The starting design was a 92-residue minibinder with two helices, joined by a loop, available to engage histone acetyltransferase HPA2 from Thiohalobacter thiocyanaticus. The modeling could not place it on this target with confidence. All structures here were computed, so every effect on binding should be read as a prediction.

Target: MRSGVREAVRGDLVHIIELYRQLNPQDSVLTDETAQATFDEIMENHWLHLFVLEDKGRVESTCYLSCTPNLTRSARPFGVIENVVTDEQSRGRGFGKRVVKHALDVAWGHSCYKVMLLTGSKKDTTHDFYRSCGLSGNKKRGYVMYYDTSEIQR

Starting binder: MDLEELIEEEFQRMYRRQARYAGQVDRLNAAFLPNFENSLKKKGRGVLRKARKSNPGKDRAELEALVDKARSKVFAKFKSVYREEKERRARQ

## Mutant 1

The first mutant combined V25→I in the binder's loop with N38→K and R45→H in helix 2. None of the original residues had a dependable partner. Computationally, it bound less favorably than the starting design and was dropped. Its placement was also uncertain, so contacts offered no explanation.

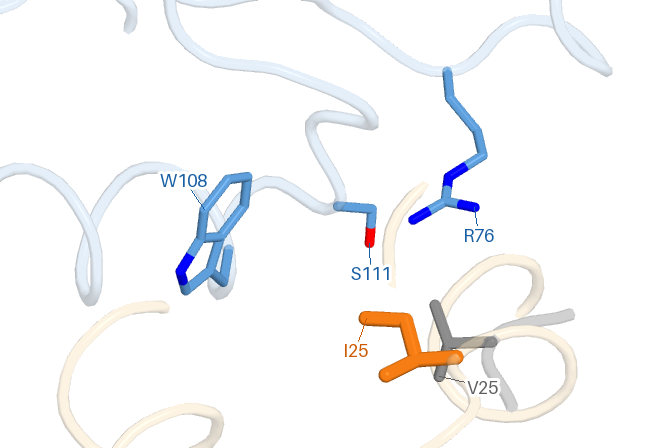
V25→I near target R76, W108 and S111, with the old side chain gray, the new one orange and target residues blue. Here and below, any dashes link polar atoms that lie close in one sampled model; the text goes by what most predictions agree on, which may be fewer bonds.

## Mutant 2

N38→Y alone put an aromatic ring at a helix 2 position with no established contacts. Predicted binding seemed weaker than for the starting design, which remained the best so far. The larger side chain did not settle the binder into a pose.

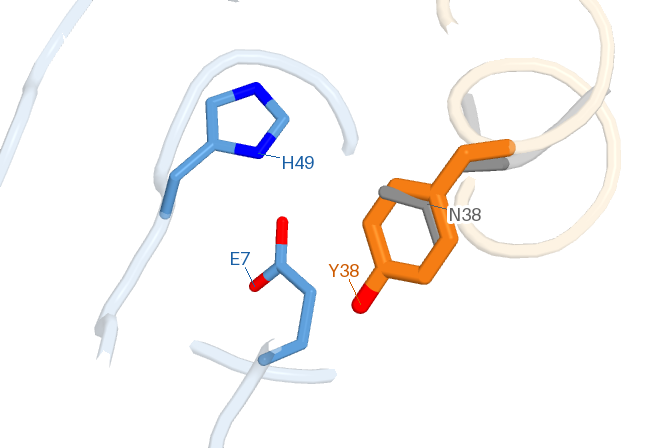
N38→Y near target E7 and H49.

## Mutant 3

R20→Y in helix 1 was paired with N29→E in the loop, both at sites with no reliable partner. With these in place, the binder was predicted to outperform the starting design, and both were kept.

A defined interface appeared. Y20 lay against target S74 and hydrogen-bonded to its backbone, while E29 rested on target W108. Tyrosine offers an exposed loop both a flat ring and a hydroxyl, and glutamate's methylene groups can lie along a tryptophan. Either mutation may have anchored the pose.

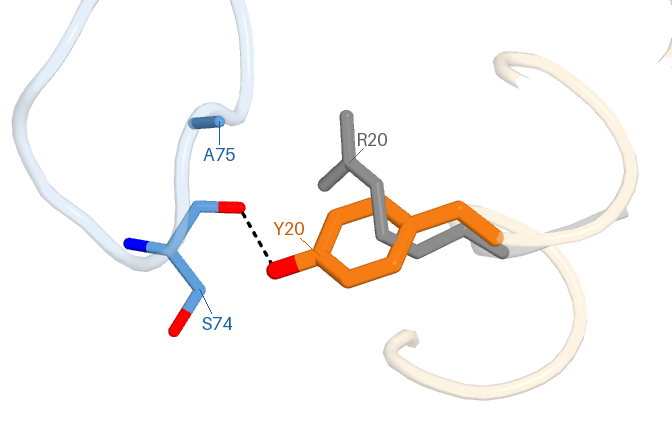
R20→Y with target S74 and A75.

## Mutant 4

R17→V changed a helix 1 residue that lay against target W47, and R45→Y changed a helix 2 residue hydrogen-bonded to the backbone of target M43. For this variant, expected binding was weaker than for the best design so far, and it was set aside.

V17 made no lasting contact, Y45 only grazed target M43 and E44, and binder K42 lost touch with target N45. Valine was probably too short to reach the tryptophan, though the two mutations' effects could not be separated.

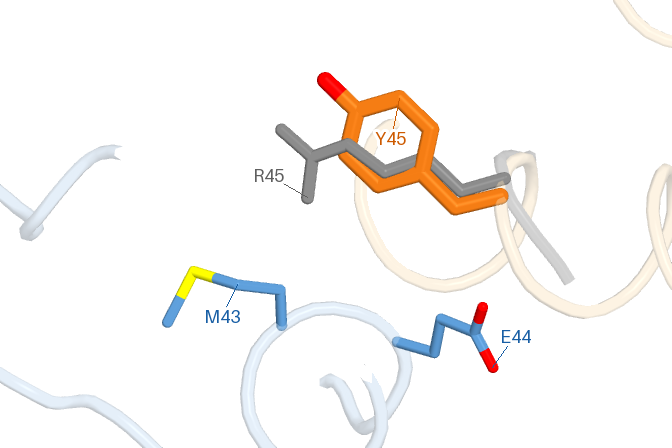
R45→Y with target M43 and E44.

## Mutant 5

Q24→I in helix 1 and K43→D in helix 2 replaced residues that merely brushed target S74 and E44, respectively. Computationally, this binder compared favorably with the best design so far and took its place.

I24 nestled against target S74 and R76. D43 sat against target H46, hydrogen-bonding to both its side chain and backbone. Isoleucine plausibly covered the target loop better, and aspartate suits a histidine partner, but neither could be credited alone.

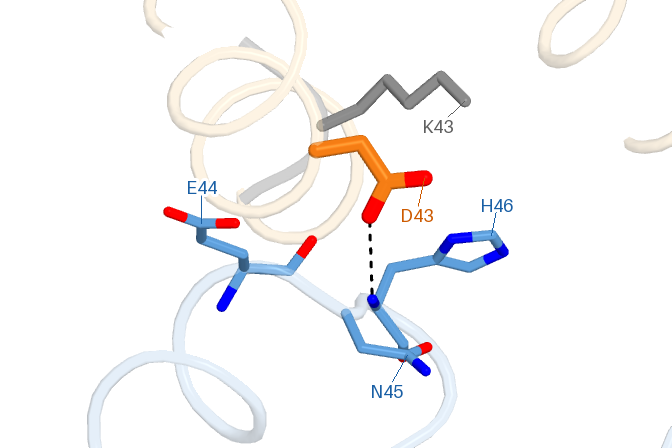
K43→D with target E44, N45 and H46.

## Mutant 6

E29→Y altered the loop residue resting on target W108, and S39→I altered a helix 2 residue touching target H46. Predicted binding seemed far weaker than for the best design so far, so neither was kept.

Y29 found no stable partner, and I39 met target V106, G109 and H110 instead of H46. Binder N35 lost its hold on target V106 and G109, although binder R49 reached target E44. The bulkier residues may have pushed helix 2 out of position.

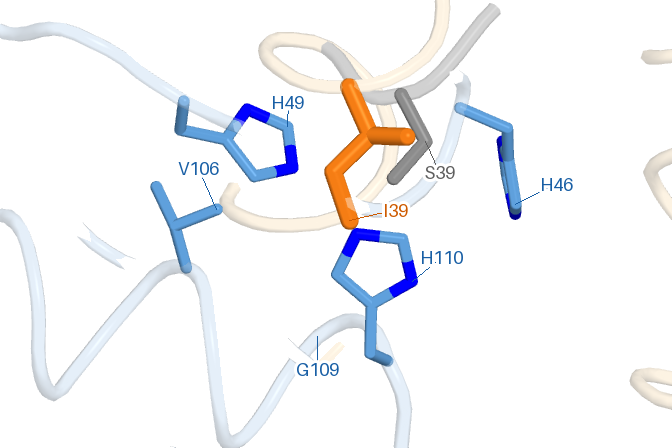
S39→I with target H46, H49, V106, G109 and H110, the earlier binder overlaid on the new pose.

## Mutant 7

Y21→N came with S39→N. In helix 1, Y21 had hydrogen-bonded to the backbone of target A75 and leaned on target P77 and S111, while S39 touched target H46. With these mutations, the binder was predicted to underperform the best design so far by a wide margin, and it was discarded.

No reliable pose remained. Asparagine lacks tyrosine's reach and broad ring, a likely cost, though enlarging position 39 may also have hurt.

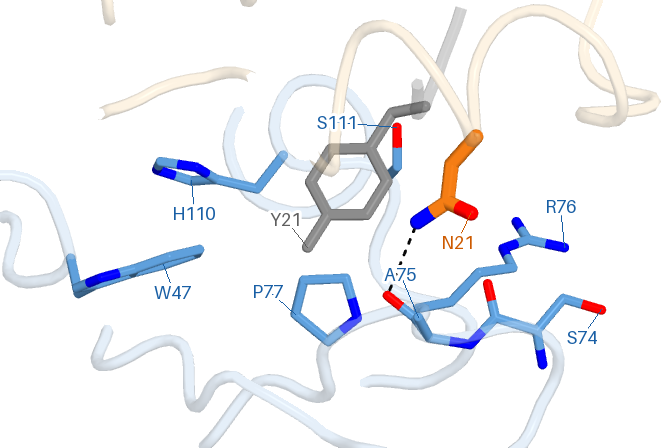
Y21→N with target residues including A75, P77 and S111.

## Mutant 8

F32→M and N35→S both fell in helix 2. The old residues touched target G109, and N35 also met target V106 and hydrogen-bonded to its backbone. Expected binding was much weaker than for the best design so far, which stayed unchanged.

The binder no longer had a clear placement. Serine may have been too small to cover this stretch of target helix, but it was not tested alone.

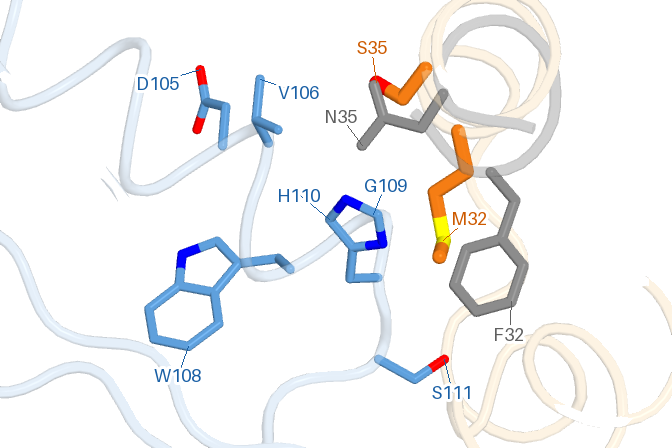
N35→S and F32→M with target D105, V106, W108, G109, H110 and S111, overlaid on the earlier pose.

## Mutant 9

Y20→R restored the original arginine where tyrosine had hydrogen-bonded to target S74. A31→M enlarged a helix 2 residue that skimmed target D105 and G109. Computationally, the pair bound far less favorably than the best design so far and was rejected.

The pose became uncertain, as in every design with R20. That suggested the tyrosine mattered, although methionine could also have crowded the target helix.

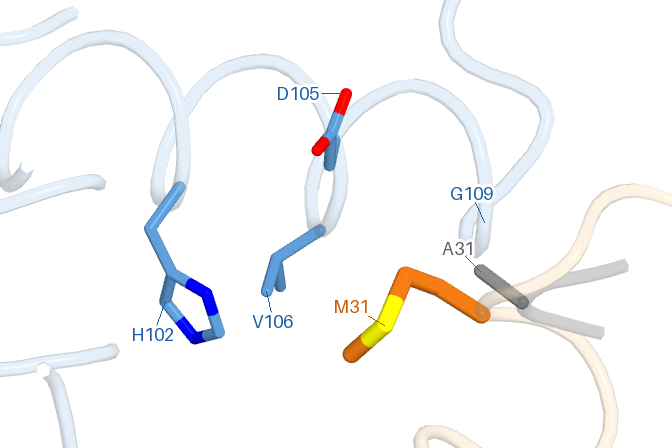
A31→M near target H102, D105, V106 and G109.

## Mutant 10

N35→T alone replaced the asparagine that touched target V106 and G109 and hydrogen-bonded to the V106 backbone. Predicted binding seemed stronger than for the best design so far, and the threonine was carried forward.

T35 gave up that hydrogen bond and settled against target G109 and H110. Binder Q18 gained a hydrogen bond to the G109 backbone, and binder F32 met target S111. Glycine leaves a shallow hollow on a helix, which compact, branched threonine probably filled well.

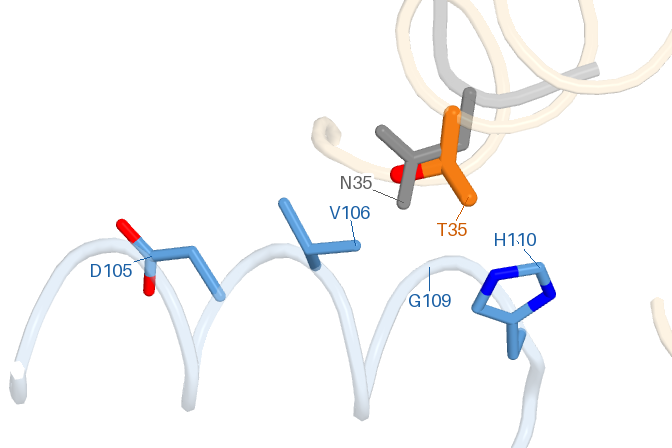
N35→T with target D105, V106, G109 and H110.

## Mutant 11

T35→H changed the residue lying on target G109 and H110, and R45→L removed the arginine bonded to the backbone of target M43. With both in place, the binder was predicted to fall far short of the best design so far, and it was dropped.

H35 shifted to target D105, V106 and G109, while L45 only grazed M43. Binder R17 lost a hydrogen bond to target H46, and binder F32 left target S111. The histidine ring may have been too large for a close fit.

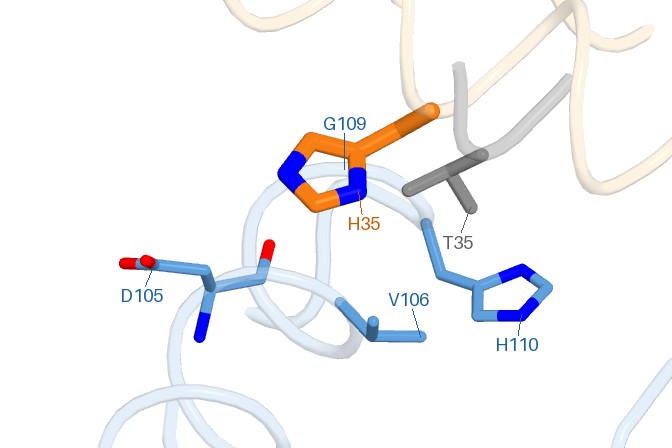
T35→H with target D105, V106, G109 and H110.

## Mutant 12

E29→L and D43→Y replaced the binder's acidic partners of target W108 and H46, respectively. Expected binding was far weaker than for the best design so far, and neither was retained.

L29 had no consistent contact, and Y43 just brushed target E44 and H46. Binder V25 reached target R76, but binder Q18, F32 and K42 each lost an interaction. As in mutant 6, replacing E29 cost the W108 contact, hinting that greater hydrophobicity did not help there.

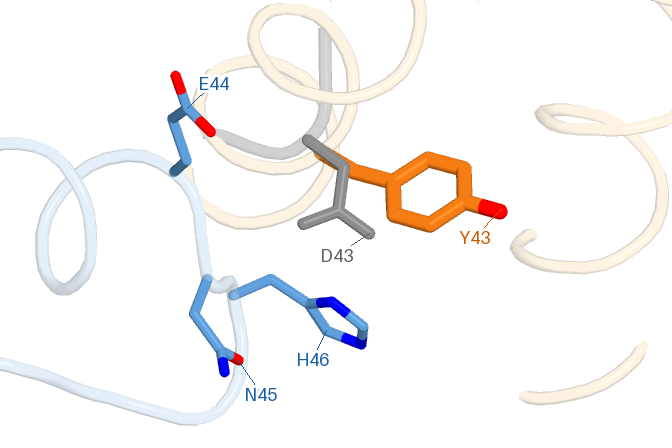
D43→Y with target E44, N45 and H46.

## Mutant 13

D43→L alone removed the aspartate hydrogen-bonded to target H46. Computationally, this binder bound comparably to the best design so far, so D43 stayed.

L43 made no lasting contact, and binder K42 lost its hydrogen bond to the backbone of target I42. The aspartate's bonds apparently added little overall, perhaps because water can satisfy the same groups. This pointed toward Q24→I as the source of mutant 5's gain, and toward E29→L or tyrosine's bulk for mutant 12's loss.

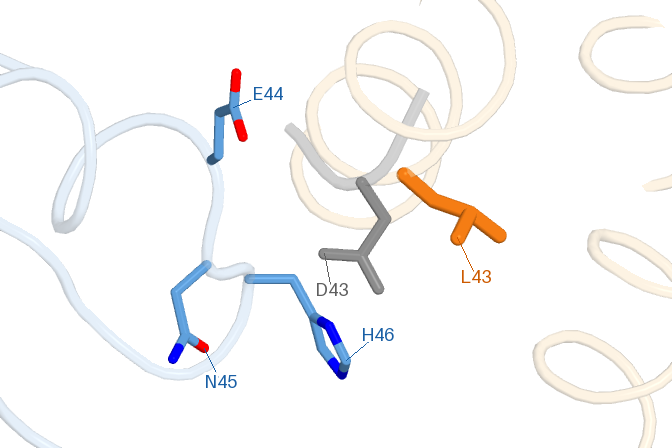
D43→L with target E44, N45 and H46.

## Mutant 14

D26→V changed a loop residue with no regular partner. It came with F32→M and R45→L, whose old residues touched target S111 and hydrogen-bonded to target M43, respectively. Predicted binding seemed stronger than for the best design so far, and all three were kept.

V26 stayed free of the target, M32 lay against target G109, and L45 skimmed target M43 and E44. These contacts did not explain the gain. However, M32 and L45 were evidently tolerable here, making the position 35 changes likelier causes of the losses in mutants 8 and 11.

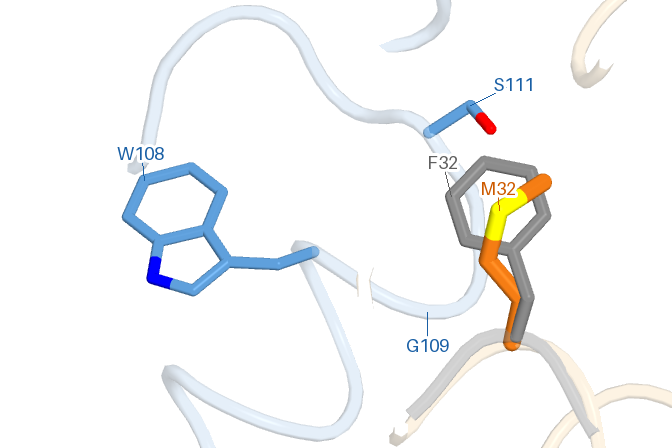
F32→M with target W108, G109 and S111.

## Mutant 15

M32→P and N38→Q changed helix 2 residues that lay on target G109 and hydrogen-bonded to target E7, respectively. With these in place, the binder was predicted to badly underperform the best design so far, and it was discarded.

It had no dependable pose. Proline lacks a backbone NH and may have distorted the helix, while the longer glutamine may have missed E7.

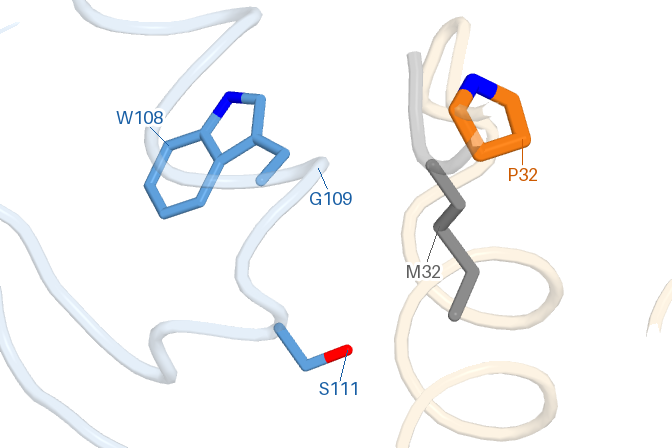
M32→P with target W108, G109 and S111, overlaid on the earlier pose.

## What the predictions favor

Mutant 14 was the best overall, with a confidently modeled interface and far stronger predicted binding than the start. It carried R20→Y, Q24→I, D26→V, N29→E, F32→M, N35→T, K43→D and R45→L.

Final binder: MDLEELIEEEFQRMYRRQAYYAGIVVRLEAAMLPTFENSLKKDGLGVLRKARKSNPGKDRAELEALVDKARSKVFAKFKSVYREEKERRARQ

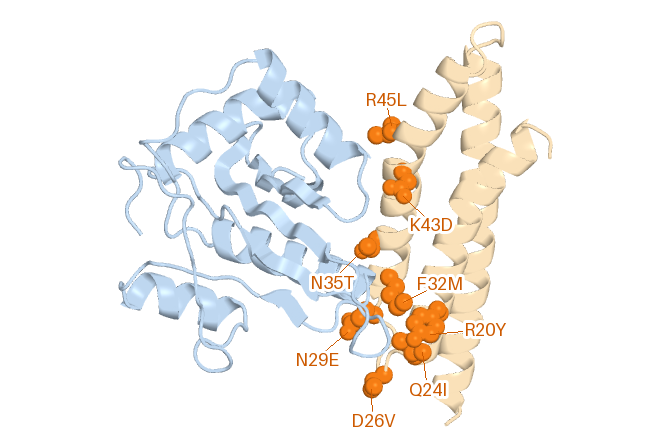
The final complex, with the target pale blue, the binder pale orange and side chains that differ from the start as orange spheres.

Along the target's S74–P77 loop, the predictions favored tyrosines at binder positions 20 and 21, combining packing with hydrogen bonds to the target backbone, and a branched hydrophobe at 24. Beside the target tryptophans, they favored a long R17 for W47 and E29 for W108.

Against the target's D105–H110 helix, the preferred binder residues were a small A31, methionine or phenylalanine at 32, and a compact T35, the only gain traced to a single mutation. Further along, binder S39 and M14 touched target H46, and N38 hydrogen-bonded to target E7. Binder K42 and R49, never mutated, formed salt bridges with target E7 and E44, respectively. Positions 43 and 45 each tolerated leucine.

The changes to avoid, mostly inferred from combined mutations, were losing either tyrosine, shortening R17, replacing E29 with a hydrophobe, enlarging positions 31, 38 or 39, putting serine or histidine at 35, and placing proline at 32.